Researcher: The target is UPF0102 protein A3F66_04975 from an unclassified Candidatus Dependentiae, possibly just one domain of it. The binder is a 65-residue minibinder.

Target sequence: MEKHSEIDFSSNQVSGNFGEELVSEFLTKHGFKVLHRNYRQRYGEIDLIAEKDEVVAFVEVKFRQNEYFNLSDVITYSKQKKIILAAKHFIAMNNFVDKVFRFDVALILKEGDDFKINYIENAFIES

Starting binder: MSRSELIRYMKNAAWDLHQLRENGESTEEARRTVEKALEAARRQGVSSDEQVRRFYEMLKRILEQ

A model of the two together, with the target as the first chain:
């Protein structure tokens, strides 16, 4: 029987990732409740997990130089699969009822002394 | 400074440190700026403002990295 080591970071609200704090601020301002930060499993991880109404969003955070993106340039198919695997584990460990699960990408752009979030809902789906 | 100016100050201090670390460059001055931002936040009151508190705790953690 193979043993798996899993590190639980559930208590770490401010884990030291600046981009995730920027996106958490954005999500909170838009009515989301942040459920988890840095949710890590053996073969995948999710930067942020947030809930608003019937939606549970699994959010990948990225810094970018510009607003244009191609999904494959922003988040690879391999990374998408890892996020989906971690999301499935998160869903299995929680008792969600009547929820829609969504995979989002938050792009952070530095503009002068300010930061802009280009938030992409439904950036990818399990296919 | 105003609340929004303080938060922006903290965000930019974190950004500068992050960029230097990513580039493998000296971080001494950027770390001093983060320390100044932490002091500014303490002077204006951290415990009563959730947004200020969250960025304050984030800055403390990145200094320890």
């Amino acid at each position: 029987m193979e043993k798996h080591s899993e590190i639980d970071f559930s208590s770490n609200q401010v884990s030291g990732n600046f981009g995730e704090e920027l996106v958490s601020e954005f999500l909170t301002k838009h009515g989301f409740k942040v459920l988890h930060r840095n949710y890590r499993q053996r073969y995948g991880e999710i930067d942020l997990i947030a809930e608003k109404d019937e939606v549970v969003a699994f959010v990948e955070v990225k810094f970018r130089q510009n607003e244009y993106f191609n999904l494959s340039d922003v988040i690879t198919y391999s990374k998408q699969k890892k996020i989906i695997l971690a999301a499935k584990h998160f869903i299995a460990m929680n008792n969600f009822v009547d929820k829609v699960f969504r995979f989002d990408v938050a792009l952070i752009l530095k503009e002068g002394d300010d930061f802009k979030i280009n938030y992409i809902e439904n950036a990818f789906i399990e296919s | 400074m105003s609340r929004s100016e303080l938060i922006r100050y903290m965000k930019n201090a974190a950004w500068d440190l992050h960029q230097l670390r990513e580039n493998g460059e000296s971080t001494e001055e950027a770390r001093r700026t983060v320390e100044k931002a932490l002091e500014a936040a303490r002077r204006q009151g951290v415990s009563s403002d959730e947004q200020v508190r969250r960025f304050y705790e984030m800055l403390k953690r990145i200094l320890e990295q």

Where is the site?

Modeller: It covers a target helix bearing F18, E21, L22 and E25, the loop before it, and nearby strand and loop residues, including F63 and K110 through F115. The binder faces it with helices 1 and 3. Every structure and binding effect here is computed, not measured. Each candidate is compared with the reference, the best design so far.

Researcher: Gain, loss or no change from A14G?

Modeller: A predicted loss. Binder A14, in helix 1, rests against target F18, and with glycine no reliable pose emerges. Glycine removes the methyl group and tends to destabilize helices; either could matter.

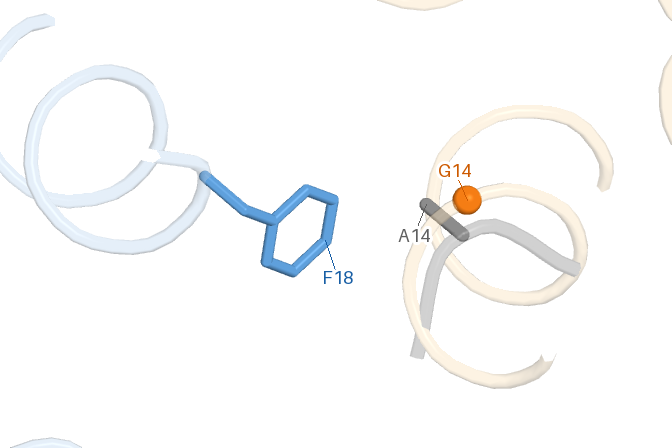
A14G beside target F18, with the old side chain in gray, the new in orange and target residues in blue. The close-ups each come from a single predicted structure, whose polar contacts are dashed; the discussion ignores those that don't recur across predictions.

Researcher: Could Q19I cost the binder some of its grip?

Modeller: No, the predicted grip stays about as before. This helix 1 glutamine has no lasting target contact, and isoleucine only grazes target Q65. The starting design remains the reference.

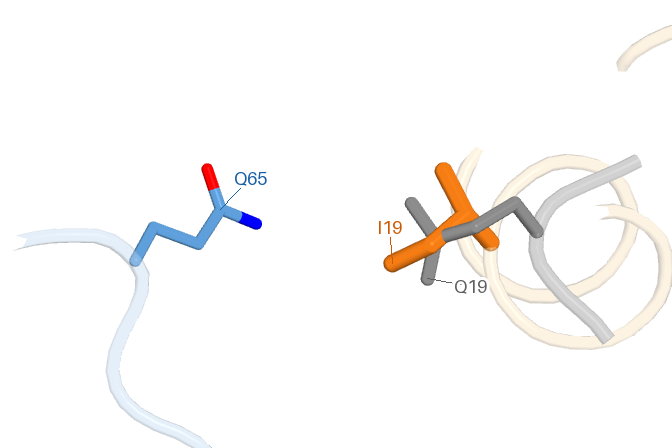
Q19I near target Q65.

Researcher: Does R8H+W15V lose or gain affinity?

Modeller: It is predicted to lose a great deal, with no dependable pose. In helix 1, R8 lies against target D113, while W15 nestles among target F18, F63, K110 and F115. Valine probably cannot fill the tryptophan's space, though this pair cannot separate the two effects.

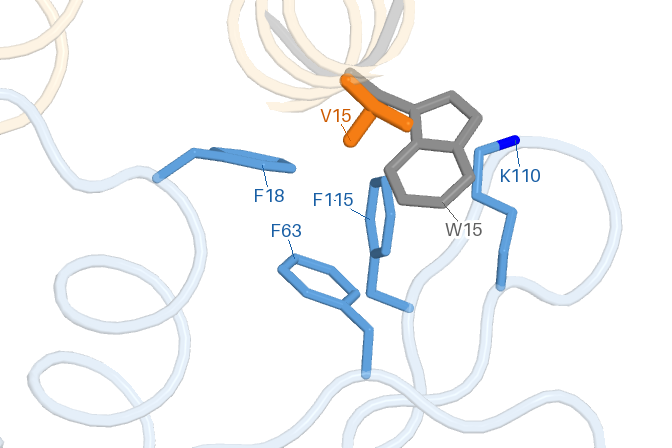
W15V, overlaid on the reference pose, with target F18, F63, K110 and F115.

Researcher: Does Q51A cost us anything in binding?

Modeller: Yes, some predicted binding is lost. Q51, in helix 3, hydrogen-bonds to target E25 and leans on it, whereas alanine hardly reaches it. Binder R61 also ends up near target R37, another positive charge. The missing hydrogen bond is the simplest explanation.

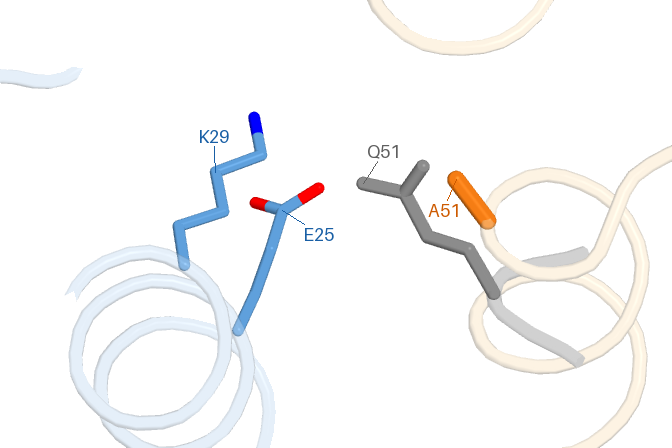
Q51A with target E25 and K29.

Researcher: Would the binder bind better or worse after A14Q?

Modeller: Worse, by prediction. Glutamine still meets target F18, so a missing contact is not the explanation. Together with the glycine result, this suggests a preference for a small, nonpolar, helix-friendly residue.

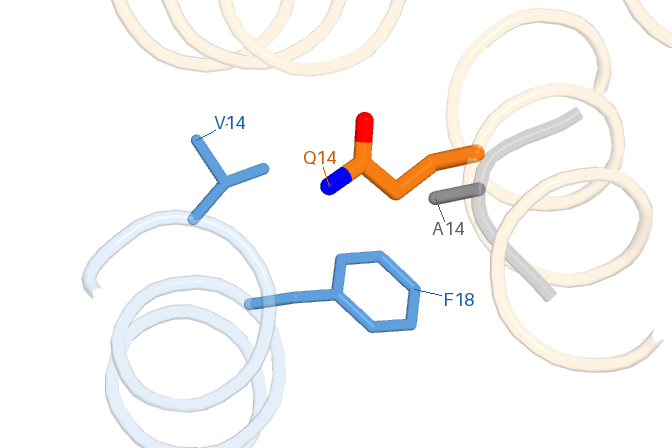
A14Q with target V14 and F18.

Researcher: Does K11M+N12H make the binder stick better?

Modeller: No, predicted binding is far worse, and the pose becomes uncertain. In helix 1, K11 lays its chain across target F18, L22 and F115 and forms a salt bridge with E25. Binder N12 hydrogen-bonds to target K110 and the D113 backbone. Either substitution could disrupt these polar anchors.

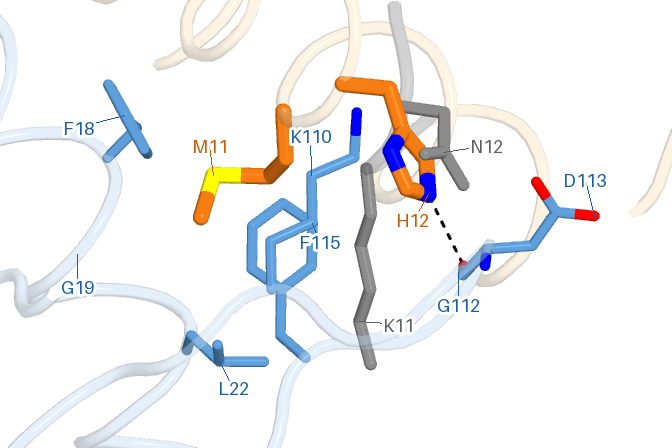
K11M+N12H with target F18, L22, K110, D113 and F115.

Researcher: Gain, loss or no change from I62V?

Modeller: Essentially no predicted change. I62, in helix 3, only brushes target G16, and the shorter valine gives up that apparently minor contact. The reference stays.

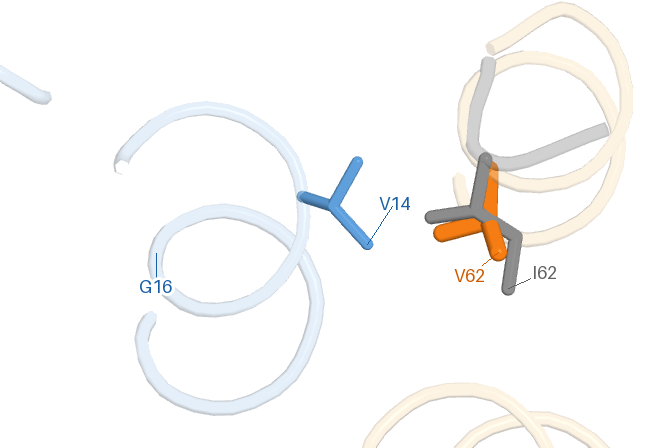
I62V with target V14 and G16.

Researcher: Could R8Y+E57F weaken the grip?

Modeller: Yes, the modelled grip loosens. Binder R8 rests on target D113, while tyrosine only skims D113 and D114. In helix 3, the previously unengaged position 57 now meets target V14, and binder Q65 gains a hydrogen bond to the target G16 backbone. Losing a positive charge beside the aspartates may outweigh those additions, but neither substitution is isolated.

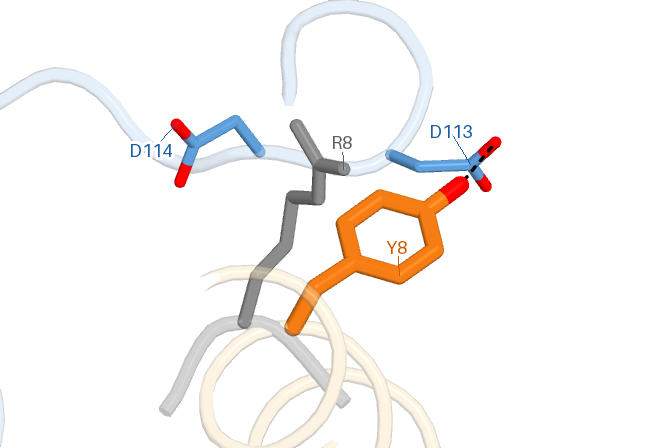
R8Y with target D113 and D114.

Researcher: Does I7M+M58Y lose or gain affinity?

Modeller: Neither, in the prediction. Binder position 7 grazes target E25 either way. M58, in helix 3, lies on target F18 and E21; tyrosine adds G16, N17 and a hydrogen bond to the F18 backbone. Binder H18 and Q51 gain contacts too, yet this richer interface brings no net benefit and is not carried forward.

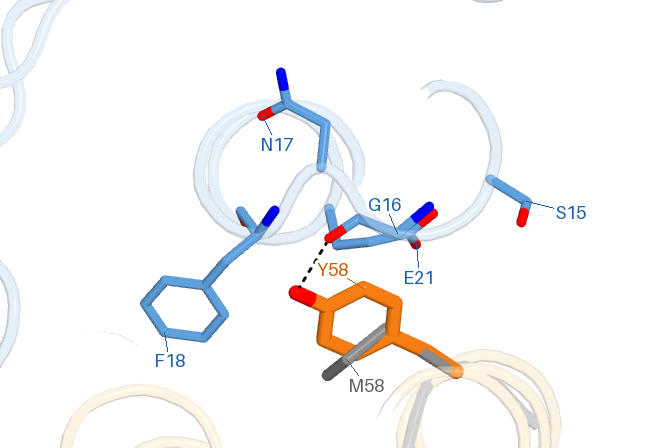
M58Y, with the old binder overlaid on the new pose, beside target G16, N17, F18 and E21.

Researcher: Does R54Q cost us anything?

Modeller: Yes, predicted binding falls steeply, leaving no trustworthy pose. R54, in helix 3, sits near target R37, so removing its charge might seem helpful. That contact does not explain the result. Perhaps attraction to the nearby target E21 outweighs the repulsion.

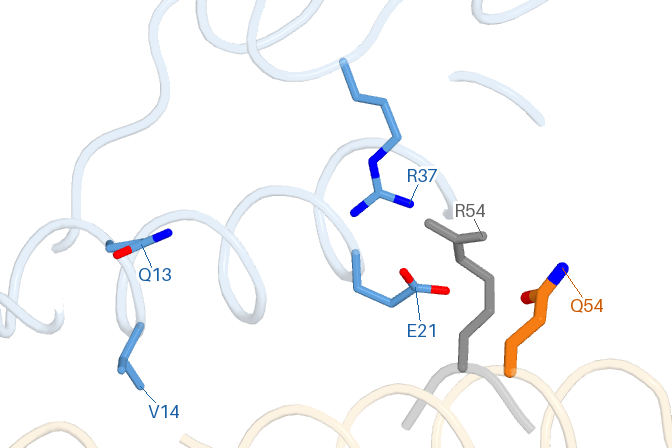
R54Q with target Q13, V14, E21 and R37.

Researcher: Better or worse after R61A?

Modeller: Better, as computed. This helix 3 arginine has no stable target contact, and alanine just brushes target G16. Elsewhere, binder R54 settles against target V14 and binder Q65 hydrogen-bonds to the G16 backbone. Removing a bulky, charged side chain may let the helix sit more snugly along the loop. This candidate becomes the reference.

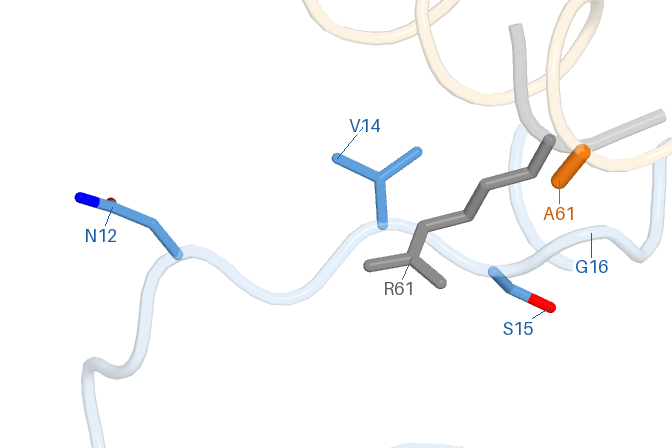
R61A with target N12, V14, S15 and G16.

Researcher: Does K11M alone make it stick better?

Modeller: No, predicted binding is far worse, without a credible pose. Methionine could offer hydrophobic surface to target F18, L22 and F115, but cannot form lysine's salt bridge with E25. That points to the charge, and shows that K11M is damaging without N12H.

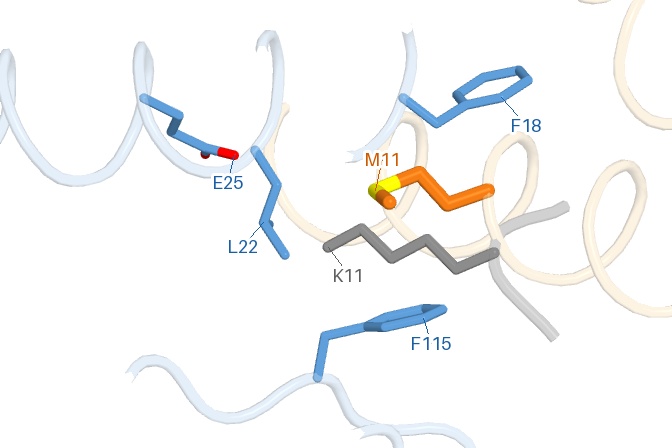
K11M with target F18, L22, E25 and F115.

Researcher: Gain, loss or no change from H18K+M58L?

Modeller: A predicted gain. Binder position 18, in helix 1, touches target F63 as either residue. Leucine at 58 keeps methionine's contacts with target F18 and E21 and adds G16 and N17, while binder Q51 picks up packing against target E25. Leucine may fit the loop well, but tyrosine reaches the same residues in a candidate with no gain, and the credit cannot be divided. Both substitutions join R61A in the reference.

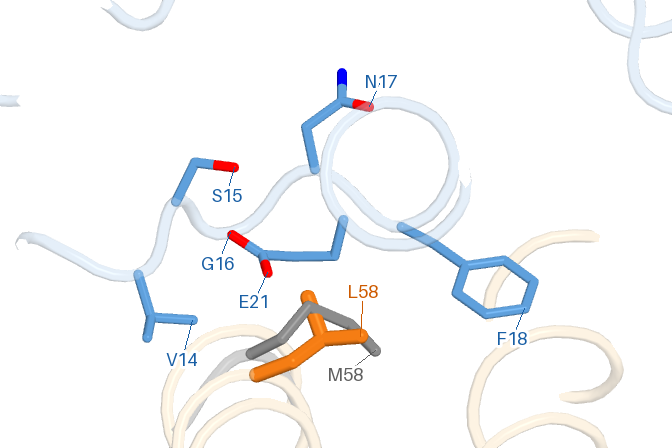
M58L with target G16, N17, F18 and E21.

Researcher: Could Q19I+E35R cost some grip?

Modeller: Yes, the predicted grip loosens. Neither binder position holds a target contact before or after, so contacts offer no explanation. Q19I is neutral in the starting design, which casts suspicion on the charge reversal in helix 2, though the background now differs.

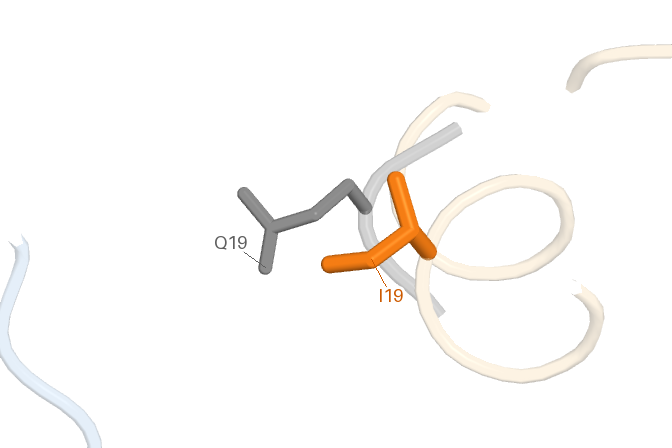
Q19I, with no target residue close enough to draw.

Researcher: Does A14G lose or gain affinity on this reference?

Modeller: It loses heavily in the prediction, again with no reliable pose. The improvements elsewhere evidently cannot replace alanine's contact with target F18 or its support for the helix.

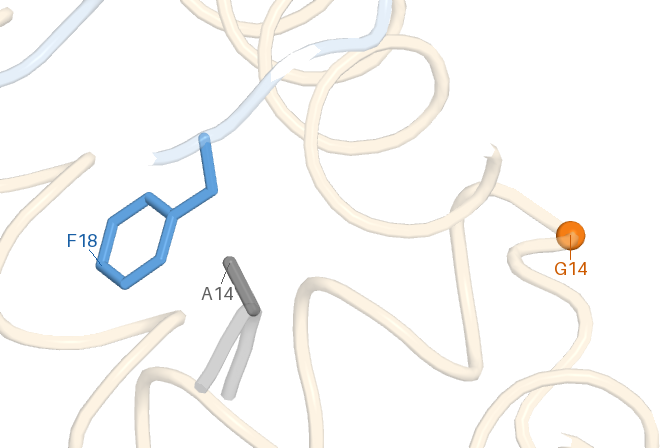
A14G, overlaid on the reference pose, beside target F18.

Researcher: Does S4A+W15V cost us anything?

Modeller: Yes, a large predicted loss, and the placement is uncertain. Binder S4, early in helix 1, has no regular target contact. Suspicion therefore falls on removing the W15 ring from among target F18, F63, K110 and F115.

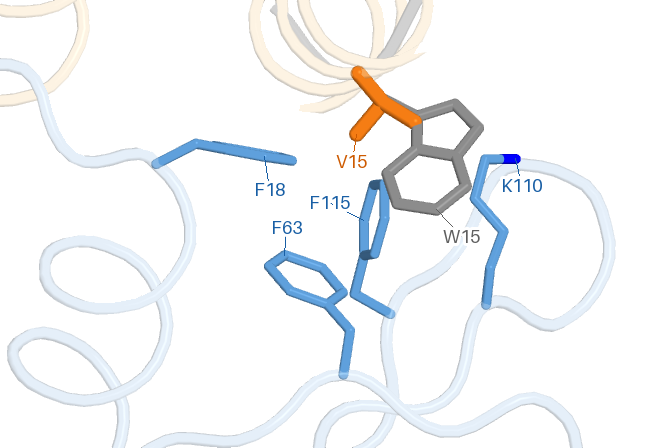
W15V, overlaid on the reference pose, among target F18, F63, K110 and F115.

Researcher: Better or worse after W15V+E22I?

Modeller: Far worse, by prediction. Valine keeps target K110 and F115 but loses F18 and F63. Binder position 22, previously unengaged, now meets target F63, and the pose shifts. Binder D16 forms a salt bridge with target K110, and binder Q19 contacts K110 and the R64 backbone. Meanwhile binder R8 and N12 lose their packing on target D113, and N12 its hydrogen bond to K110. All the W15V candidates fare badly, suggesting the large ring helps seat the binder.

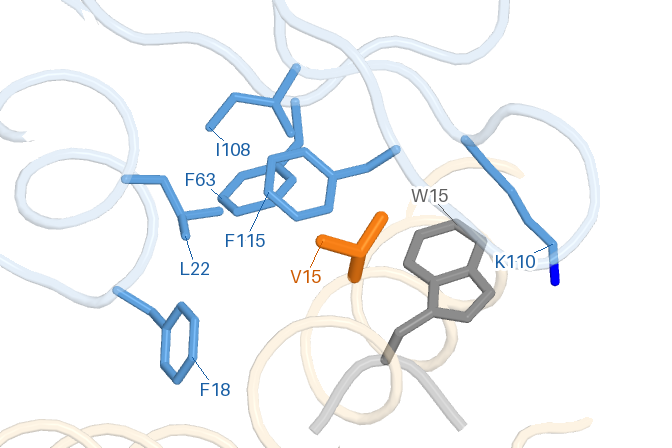
W15V with target F18, F63, K110 and F115.

Researcher: Does R53K make it stick better?

Modeller: No, predicted binding worsens although the charge is kept. R53, in helix 3, grazes target N12, and lysine does not. Binder L58 gains contact with target V14, but binder R54 loses its hydrogen bond to the target Q13 backbone, so the harm may come through that neighbour.

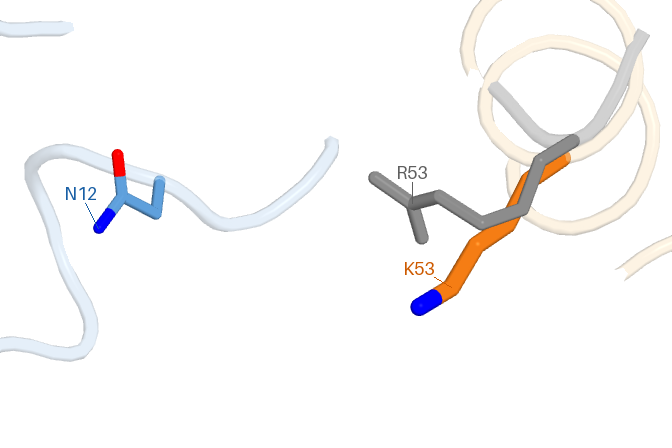
R53K with target N12.

Researcher: Gain, loss or no change from A14F+L58Q?

Modeller: A large predicted loss, with no convincing pose. Both binder positions border target F18. Phenylalanine may crowd the spot that suits alanine, while glutamine puts a polar group where leucine covers target G16 through F18 and E21. Either or both could be responsible.

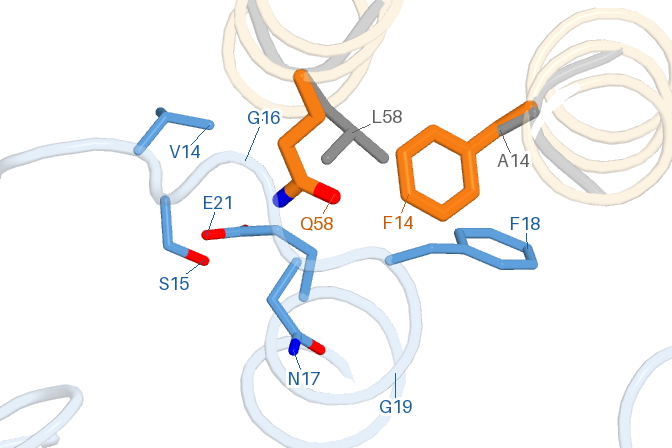
A14F+L58Q, overlaid on the reference pose, with target G16, N17, F18 and E21.

Researcher: Which design comes out best overall?

Modeller: The one carrying H18K+M58L+R61A. Its predicted binding is far better than the starting design's, and its interface is modelled with confidence.

Final binder: MSRSELIRYMKNAAWDLKQLRENGESTEEARRTVEKALEAARRQGVSSDEQVRRFYELLKAILEQ

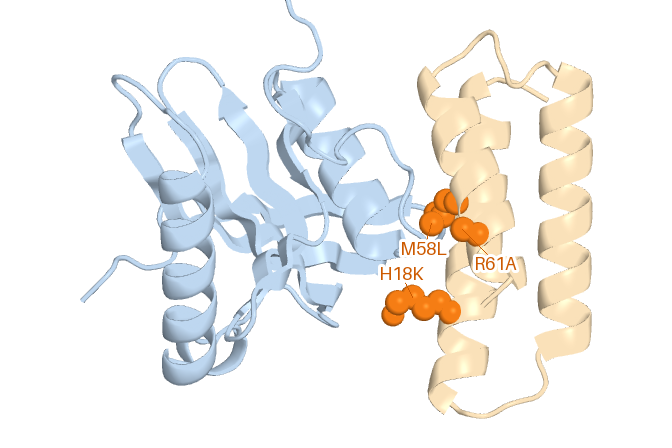
The final complex, with the target in pale blue, the binder in pale orange and the changed side chains as orange spheres.

Researcher: What does this target want from a binder?

Modeller: The predictions favor a hydrophobic core around target F18: a large aromatic at binder position 15, alanine at 14, and nonpolar side chains like F55 and L58, although F55 is never varied.

Around that core, they favor positive and polar partners for the target's acids. In the final model, binder K11 forms a salt bridge with E25, R54 with E21 and R8 with D114. Binder Q51 hydrogen-bonds to E25, and binder N12 to K110 and the D113 backbone. The evidence is clearest for K11, R54 and Q51, each changed alone. Beside the target's V14 to G16 loop, they favor a small residue at binder 61 and keeping arginine at 53, while binder K18 rests against target F63.

They argue against neutralizing binder K11 or R54, shrinking W15 or Q51, and putting glycine or a larger side chain at 14. Extra contacts alone do not guarantee better predicted binding.